The surface this nanobody covers on the magnesium and cobalt transport protein CorA, from Bacillota, is made of helices and neighbouring loops. It is rich in glutamate and aspartate, with a few hydrophobic side chains among them.

Target sequence: MNIRIKKSRDADKRKTIWLPMEEDKLEEISNELGIEMTTEPNAYIDGSMDERFSKIFGYRDVNIDELNYLMKRLDSFDSREIGKFYATIFGEKLEKMDDLINLTFNMHCYSLVNNFSDLDKLGKDLYLTEKG

Starting nanobody: EVQLVESGGGLVQAGGSLRLSCAASGSTFSETYMRWYRQAPGKQRELVASIRPDGRTYYVDSVKGRFTISRDNAENTLYLQMNSLKPEDTAVYYCWDRSGGYPFTYYWGQGTQVTVSS

Co-folded model of the target and the binder:
Amino acid sequence: MNIRIKKSRDADKRKTIWLPMEEDKLEEISNELGIEMTTEPNAYIDGSMDERFSKIFGYRDVNIDELNYLMKRLDSFDSREIGKFYATIFGEKLEKMDDLINLTFNMHCYSLVNNFSDLDKLGKDLYLTEKG
Amino acid sequence: EVQLVESGGGLVQAGGSLRLSCAASGSTFSETYMRWYRQAPGKQRELVASIRPDGRTYYVDSVKGRFTISRDNAENTLYLQMNSLKPEDTAVYYCWDRSGGYPFTYYWGQGTQVTVSS
Repeated sequence: MNIRIKKSRDADKRKTIWLPMEEDKLEEISNELGIEMTTEPNAYIDGSMDERFSKIFGYRDVNIDELNYLMKRLDSFDSREIGKFYATIFGEKLEKMDDLINLTFNMHCYSLVNNFSDLDKLGKDLYLTEKG
Repeated sequence: EVQLVESGGGLVQAGGSLRLSCAASGSTFSETYMRWYRQAPGKQRELVASIRPDGRTYYVDSVKGRFTISRDNAENTLYLQMNSLKPEDTAVYYCWDRSGGYPFTYYWGQGTQVTVSS
């Protein structure tokens, strides 16, 4: 995934990176951008060349180690699983990184129902029902 | 819970050497990412050196060739050998530990003062 990353929303220095990446490369980029290593969010996503990612997910404070881990999880997903992931985030209004990562392990808790209306607007091409 | 305790700081003349130690408890030490940071008065905390679980190391340009980071997994101890010390190396030095994978946890030591006199 192509991601524009900064230390903070107001920082001038920005770098376009590809995630997931190896830990040594991530460390080099973190040092270059002055990203501090904490449990809290320490970086800012300033969008992506992927418009759906940018629209749904791509403008927020994140912990860069958690972002890289999320991208490792998604790297194994096919296009249907990716669509379900985005639709679930939108439908459940998930914003916290731990909820996003936990979703990648709990995809089986949601059913996909294709909805052809407004497919290009918000990633609502999938309709969610909970299998209970 | 992980606890990190730094030691080995002190006063040294420029050109001298110090060896910092960081004793770790309550973690799977061999599986963690560890770093040394430092903070000079009135400045932001900055990375000095890091070591991965597989032993690969990284150094910021200002300390390359002078500082050596190492770890002893049998003793659960991280080291920083600091040679050819300069007055600009004066800072509180902090040990840092991150879990090897998700969920990520981060721990800081209390710091040890290093003072380099000219």

Residues are numbered sequentially along each chain, not by an antibody scheme. Every structure and outcome here is a computed view of the interface, not a laboratory measurement. Each step modifies the reference, the best design so far, and is compared with it.

Problem: Does changing the binder's Arg56 to Leu in CDR2, together with Tyr102 to Leu in CDR3, help or hurt?

Solution: It hurts predicted binding badly. Arg56 has no steady contact in the reference, whereas Tyr102 lies against the target's Glu66, Tyr69 and Ile101. The variant cannot be placed on the target with confidence. Losing the broad ring is the likelier cause, though the two substitutions are not separated. Neither is kept.

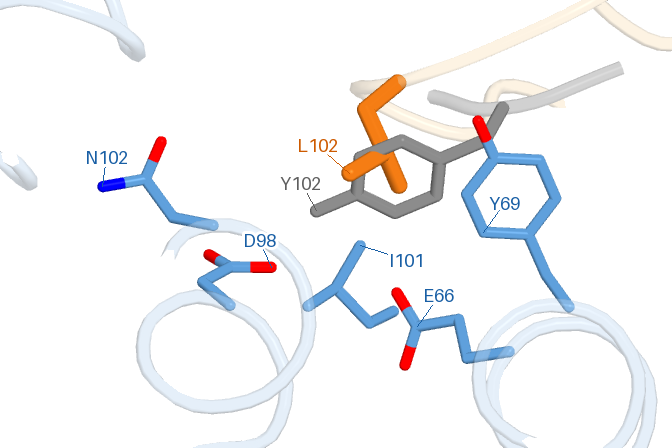
Tyr102 to Leu, with the old side chain gray, the new one orange, and target residues Glu66, Tyr69, Asp98, Ile101 and Asn102 blue. In every panel, a dashed line is a polar contact in that particular model; a bond that most other predictions lack is treated as absent in the text.

Problem: Does Phe104 to Asn, in CDR3, make the binder–target association less stable?

Solution: Yes, the modelled association becomes much less stable. Phe104 rests on the target's Asp65, Glu66 and Tyr69, and with Asn no reliable complex emerges. A small polar amide probably cannot cover the same surface as the ring, so Phe stays.

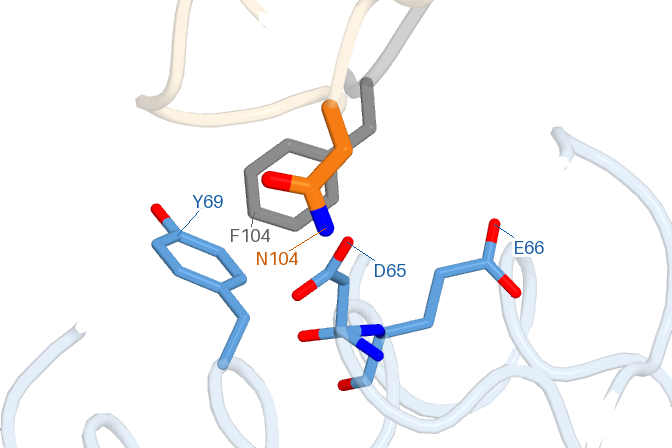
Phe104 to Asn, beside target residues Asp65, Glu66 and Tyr69.

Problem: Could Tyr106 to Trp, in CDR3, give the binder a tighter hold on the target?

Solution: No, a far looser hold is predicted. Tyr106 sits against the target's Thr38 and Thr39 and hydrogen-bonds to its Asn63 and Asp65. Trp is bulkier and lacks the hydroxyl, which may explain why the variant finds no convincing position. The reference stands.

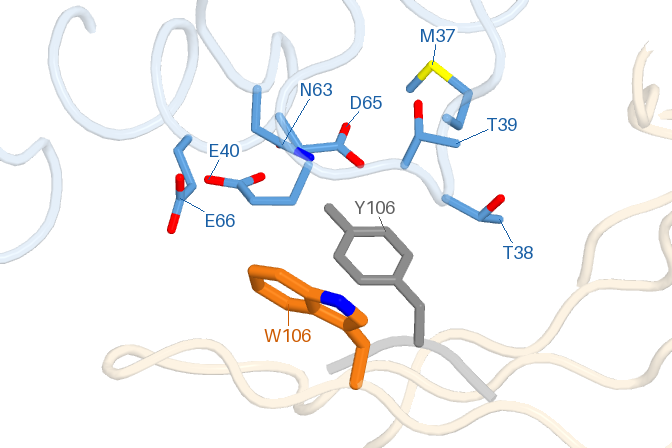
Tyr106 to Trp, with target residues including Thr38, Thr39, Asn63 and Asp65.

Problem: Is binding preserved when Ser50, in the binder's CDR2, changes to Asp?

Solution: No, predicted binding is greatly reduced. Ser50 hydrogen-bonds to the target's Glu27, while the variant has no dependable placement. Asp would put one negative charge beside another, so repulsion is a plausible cause. Ser is retained.

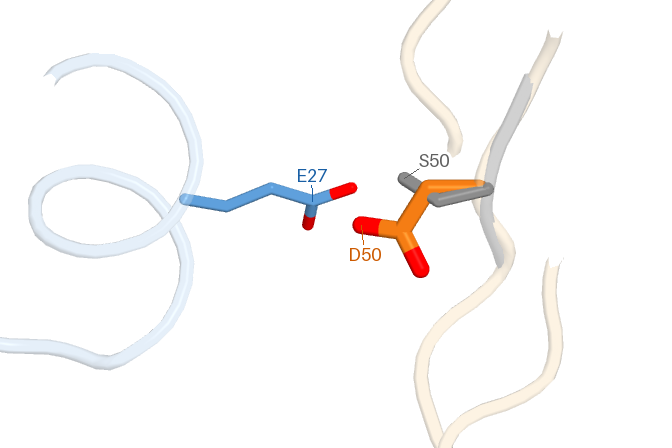
Ser50 to Asp near the target's Glu27, with the variant laid onto the reference pose.

Problem: Is the variant with Trp96 to Arg and Thr105 to Arg, both in CDR3, a stronger binder?

Solution: Yes, it is predicted to be stronger, and it becomes the reference. Trp96 leans on the target's Met37 and hydrogen-bonds to its backbone; Arg96 instead forms a salt bridge with the target's Glu27. Position 105 has no steady contact before or after.

Elsewhere, the binder's Arg35 and Ser50 gain bonds to the target's Asp24, and its Tyr102 gains a hydrogen bond to the target's Asp98. Its Tyr58 and Arg98 lose their packing against the target's Glu28 and Asp65, respectively. Added positive charge probably suits this acidic surface, but neither substitution can take the credit alone.

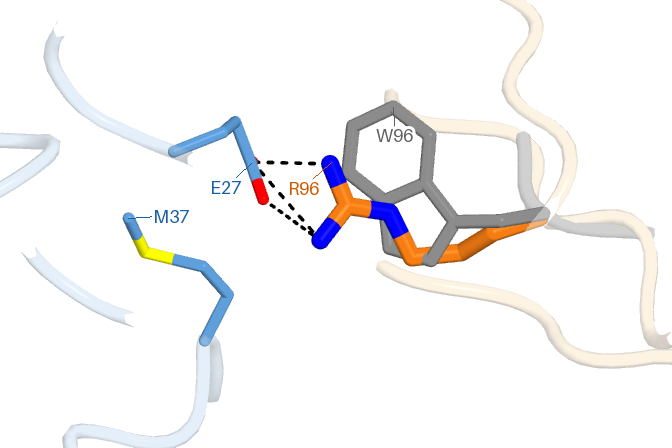
Trp96 to Arg near target residues Glu27 and Met37, with the old binder laid onto the new pose.

Problem: True or false: relative to the new reference, Arg56 to Lys in CDR2 with Arg98 to Gly in CDR3 would favor binding.

Solution: False; the pair is expected to disfavor binding strongly, and is dropped. Arg56 only grazes the target's Glu22, but Arg98 makes salt bridges with the target's Glu23 and Asp65. The variant's position is uncertain. Since Lys keeps the charge and Gly removes the whole side chain, position 98 is the likelier cause.

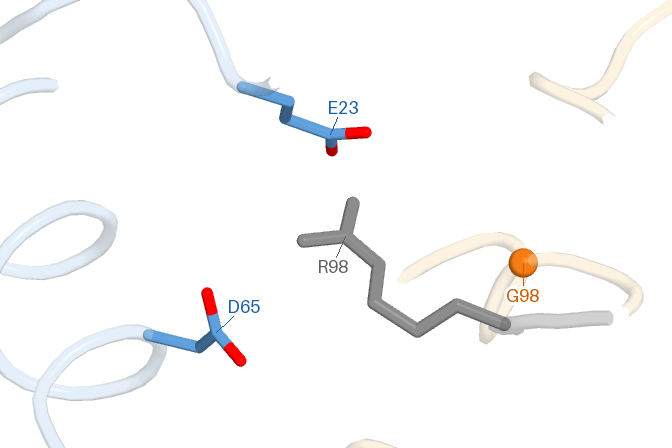
Arg98 to Gly, with target residues Glu23 and Asp65.

Problem: Does Phe104 to His in the binder help or hurt?

Solution: It hurts predicted binding, so Phe remains. His still lies against the target's Asp65 and Tyr69 but loses Glu66, while the binder's framework Gln44 gains contact with the target's Gly34. The smaller, more polar ring seems to fill this site only in part.

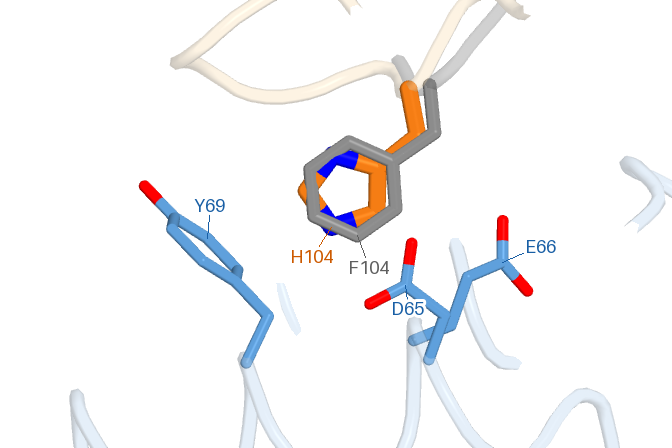
Phe104 to His, with target residues Asp65, Glu66 and Tyr69.

Problem: Does changing the binder's Tyr102 to Asp make the association less stable?

Solution: Yes, the computed association is far less stable. Tyr102 spans the target's Glu66, Tyr69, Asp98 and Ile101, hydrogen-bonding to Asp98; with Asp, no trustworthy arrangement appears. Removing the ring and bringing a negative charge near two acids probably both count against it. The substitution is discarded.

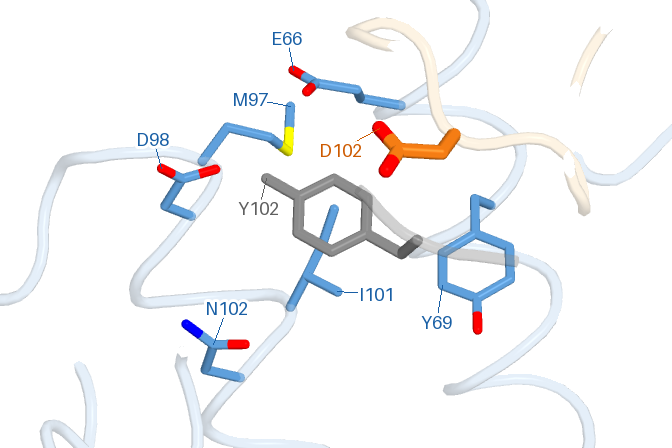
Tyr102 to Asp, laid onto the reference pose, with target residues including Glu66, Tyr69, Asp98 and Ile101.

Problem: Could Arg35 to Lys, in CDR1, give the binder a tighter hold?

Solution: No, the modelled hold is looser, and Arg stays. Arg35 forms salt bridges with the target's Glu23, Asp24 and Glu27. Lys keeps only the bridge to Glu27, which the binder's Leu47 now also touches. The charge is unchanged, so the difference probably lies in arginine's longer reach and broad guanidinium group, which can engage several carboxylates at once.

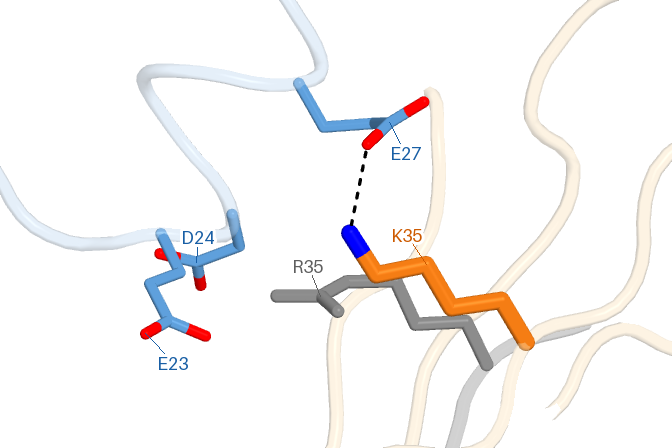
Arg35 to Lys, with target residues Glu23, Asp24 and Glu27.

Problem: Is binding preserved in the binder's Tyr102 to Asn variant?

Solution: No, it is predicted to fall sharply, and the reference is unchanged. Tyr packs across the patch around the target's Tyr69 and Ile101 and bonds to its Asp98, whereas Asn yields no well-defined complex. Because Asn is neutral, charge alone seems unable to explain the Asp result; the missing aromatic side chain is the common factor.

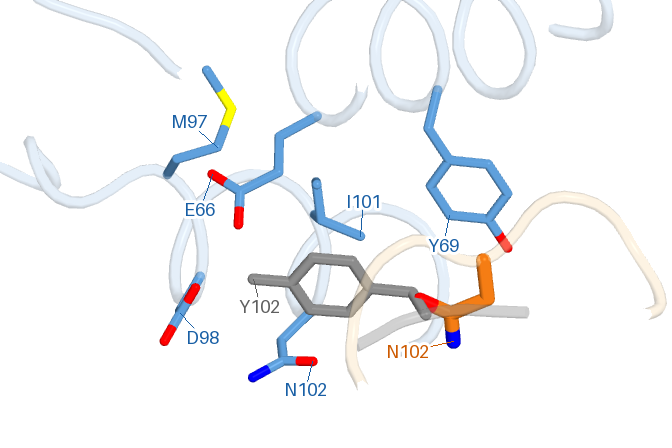
Tyr102 to Asn, with target residues including Glu66, Tyr69, Asp98 and Ile101.

Problem: Is the nanobody with Phe104 to Tyr a stronger binder?

Solution: No, it is predicted to be weaker, and is set aside. Tyr keeps contact with the target's Asp65 and Tyr69 and adds a hydrogen bond to Glu23, but loses Glu66, as His does. The binder's Tyr58 and Arg96 also gain packing against the target's Glu28 and Met37, respectively. Accommodating the hydroxyl may shift the ring, at a cost the extra contacts do not repay.

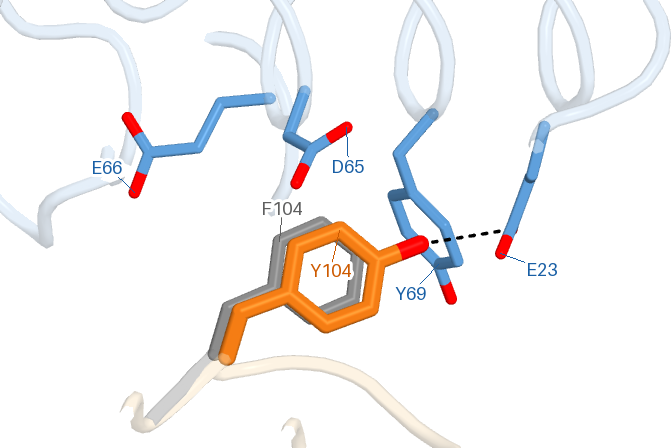
Phe104 to Tyr, with target residues Glu23, Asp65, Glu66 and Tyr69.

Problem: True or false: now that the reference carries Arg96 and Arg105, Phe104 to Asn would favor binding.

Solution: False; it again heavily disfavors predicted binding. The ring's contacts with the target's Asp65, Glu66 and Tyr69 give way to an unresolved placement. The added arginines apparently cannot compensate for that packing, and Phe is kept.

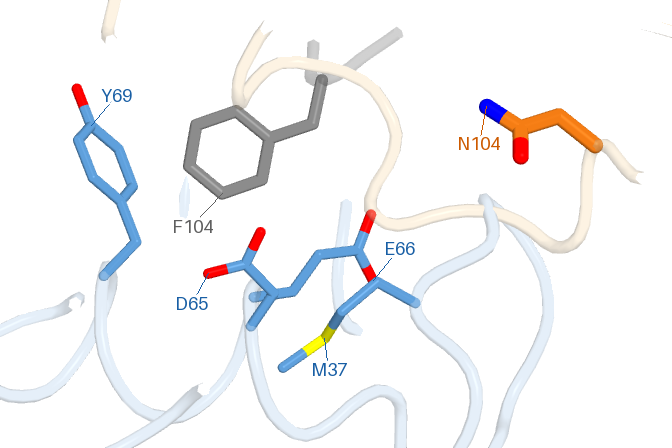
Phe104 to Asn, laid onto the reference pose, with target residues Met37, Asp65, Glu66 and Tyr69.

Problem: Does Arg98 to Pro, combined with Phe104 to Trp in the same binder loop, help or hurt?

Solution: It hurts severely in the prediction, and both are rejected. The original residues both touch the target's Asp65, one by a salt bridge and one by packing; the variant cannot be positioned reliably. Pro removes a charge and constrains the backbone, while Trp needs more room. Either or both could be responsible.

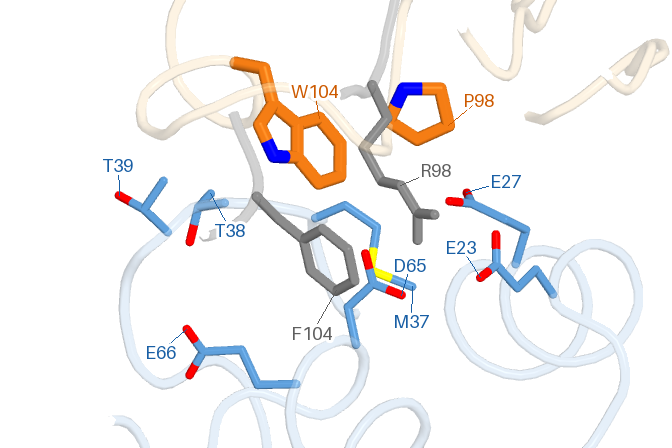
Arg98 to Pro and Phe104 to Trp, laid onto the reference pose, with target residues including Glu23, Asp65 and Glu66.

Problem: Does Tyr33 to Thr, in CDR1, make the association less stable?

Solution: No, the predicted association becomes more stable, and this variant is the new reference. Tyr33 rests against the target's Glu23, whereas Thr has no steady contact. Meanwhile, the binder's Tyr58 regains its packing against the target's Glu28. A smaller side chain may let the binder settle differently, though the contacts do not establish this.

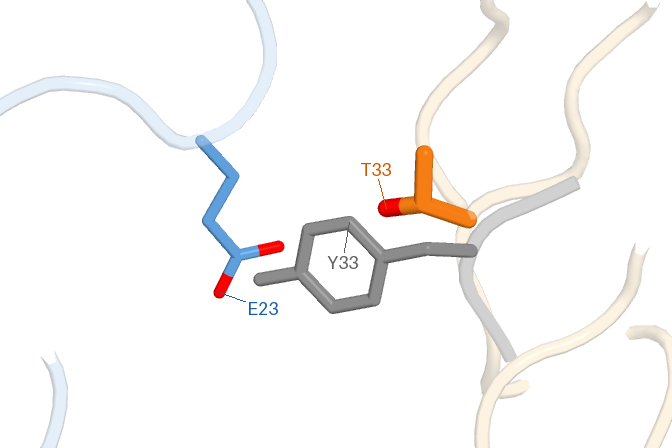
Tyr33 to Thr, with the target's Glu23.

Problem: Could Arg98 to Phe give the binder a tighter hold?

Solution: No, the expected hold is much looser, so Arg remains. Arg98 bridges the target's Glu23 and Asp65, and the Phe variant has no credible docking position. An uncharged ring cannot pair with those acids. This single substitution supports the suspicion that losing Arg98 also matters in the steps with Gly and Pro.

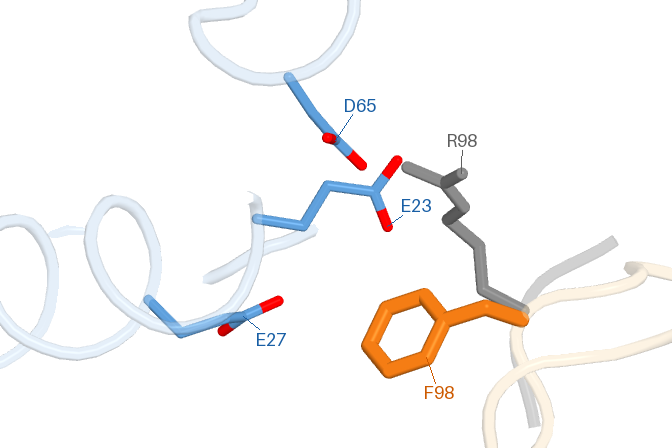
Arg98 to Phe, laid onto the reference pose, with target residues Glu23, Glu27 and Asp65.

Problem: Is binding preserved in the binder's Tyr106 to Asp variant?

Solution: No, modelled binding is much reduced, and Tyr stays. Tyr106 now lies along the target's Met37, Thr38 and Thr39 and hydrogen-bonds to its Asp65. With Asp the complex is poorly defined, plausibly because a short acid cannot cover that loop and may repel Asp65.

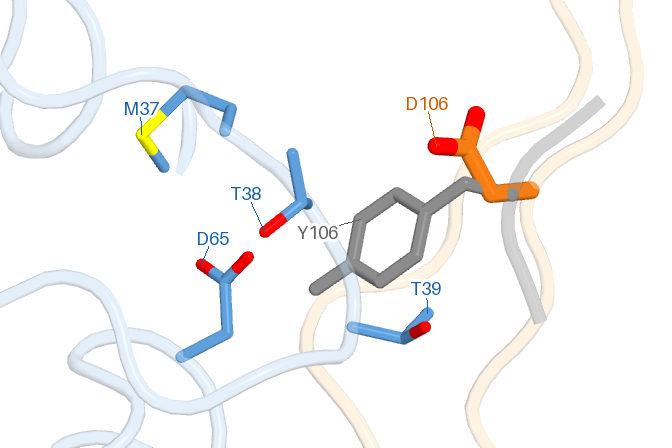
Tyr106 to Asp, with target residues Met37, Thr38, Thr39 and Asp65.

Problem: Is the variant with Ser99 to Thr, in CDR3, a stronger binder?

Solution: Yes, it is computed to be stronger, and it becomes the reference. Neither Ser nor Thr steadily touches the target, so the contacts do not explain the gain. The branched Thr might steady the loop beside the binder's Arg98, but that is conjecture.

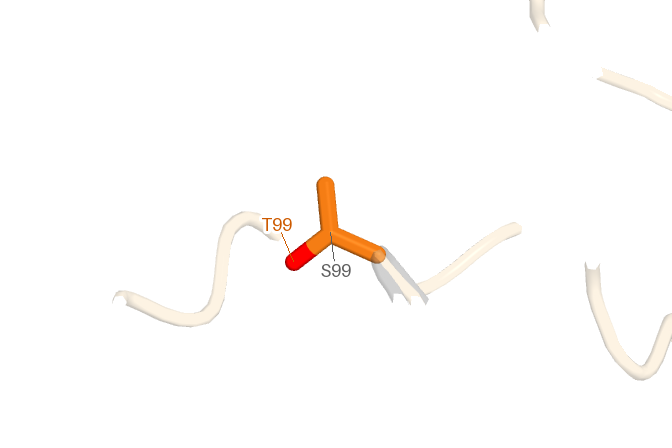
Ser99 to Thr, with no target residue close enough to be drawn.

Problem: True or false: relative to this reference, Tyr106 to His in the binder would favor binding.

Solution: False; it is predicted to disfavor binding greatly, and is not kept. His still touches the target's Met37 and Thr38 and bonds to Asp65, now also packing against it, while a backbone hydrogen bond replaces the packing on Thr39.

Farther away, the binder's Arg35 and Leu47 gain bonds to the target's Glu27 and Asn31, respectively. However, its Leu47 and Tyr58 stop packing against the target's Asp24, and Tyr58 against Glu28 as well. The shorter ring may shift the whole binder, so preserved local contacts can mislead.

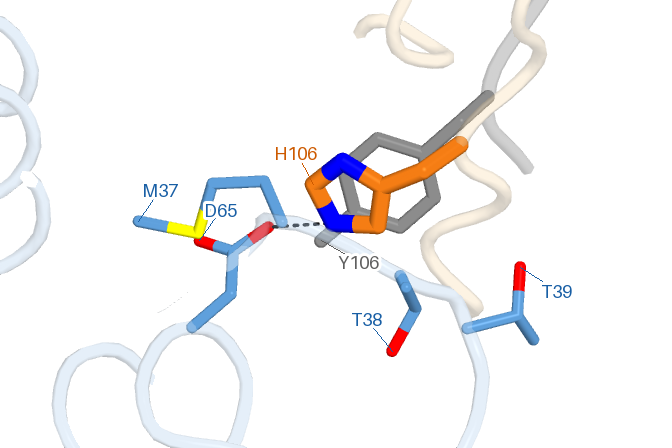
Tyr106 to His, with target residues Met37, Thr38, Thr39 and Asp65.

The best design overall carries Tyr33 to Thr, Trp96 to Arg, Ser99 to Thr and Thr105 to Arg. Its predicted binding is far better than that of the starting nanobody, and its interface is modelled with moderate confidence.

Final sequence: EVQLVESGGGLVQAGGSLRLSCAASGSTFSETTMRWYRQAPGKQRELVASIRPDGRTYYVDSVKGRFTISRDNAENTLYLQMNSLKPEDTAVYYCRDRTGGYPFRYYWGQGTQVTVSS

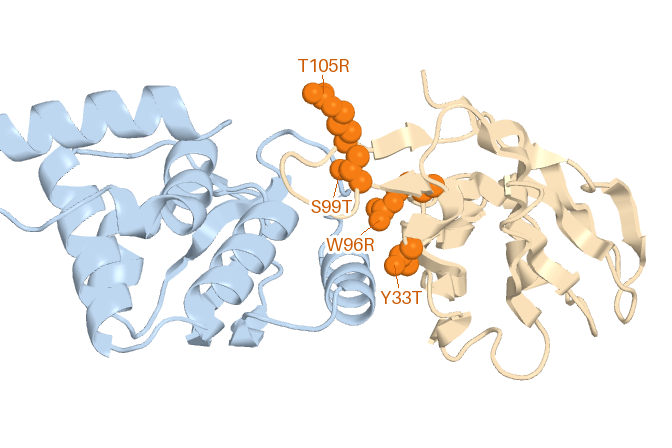
The final complex, with the target pale blue, the binder pale orange, and side chains that differ from the start as orange spheres.

What, then, does this target want from a binder? The predictions favor arginines facing its acids: binder Arg35 against target Glu23 and Asp24, Arg98 against Glu23 and Asp65, and Arg96, tested only alongside Arg105, against Glu27. They also favor three particular aromatics in CDR3: Tyr102 over the target's Tyr69, Asp98 and Ile101, Phe104 on its Asp65, Glu66 and Tyr69, and Tyr106 along its loop from Met37 to Thr39.

On the binder, neutral Ser50 supplies a hydrogen bond, and Thr is preferred at positions 33 and 99 without steady contact. Its Tyr37, Gln44, Leu47, Arg52, Tyr58 and Val60 complete the interface but are never varied. The predictions argue against bringing acids to this surface, replacing Arg35 or Arg98, or exchanging the three aromatics, even for closely related rings.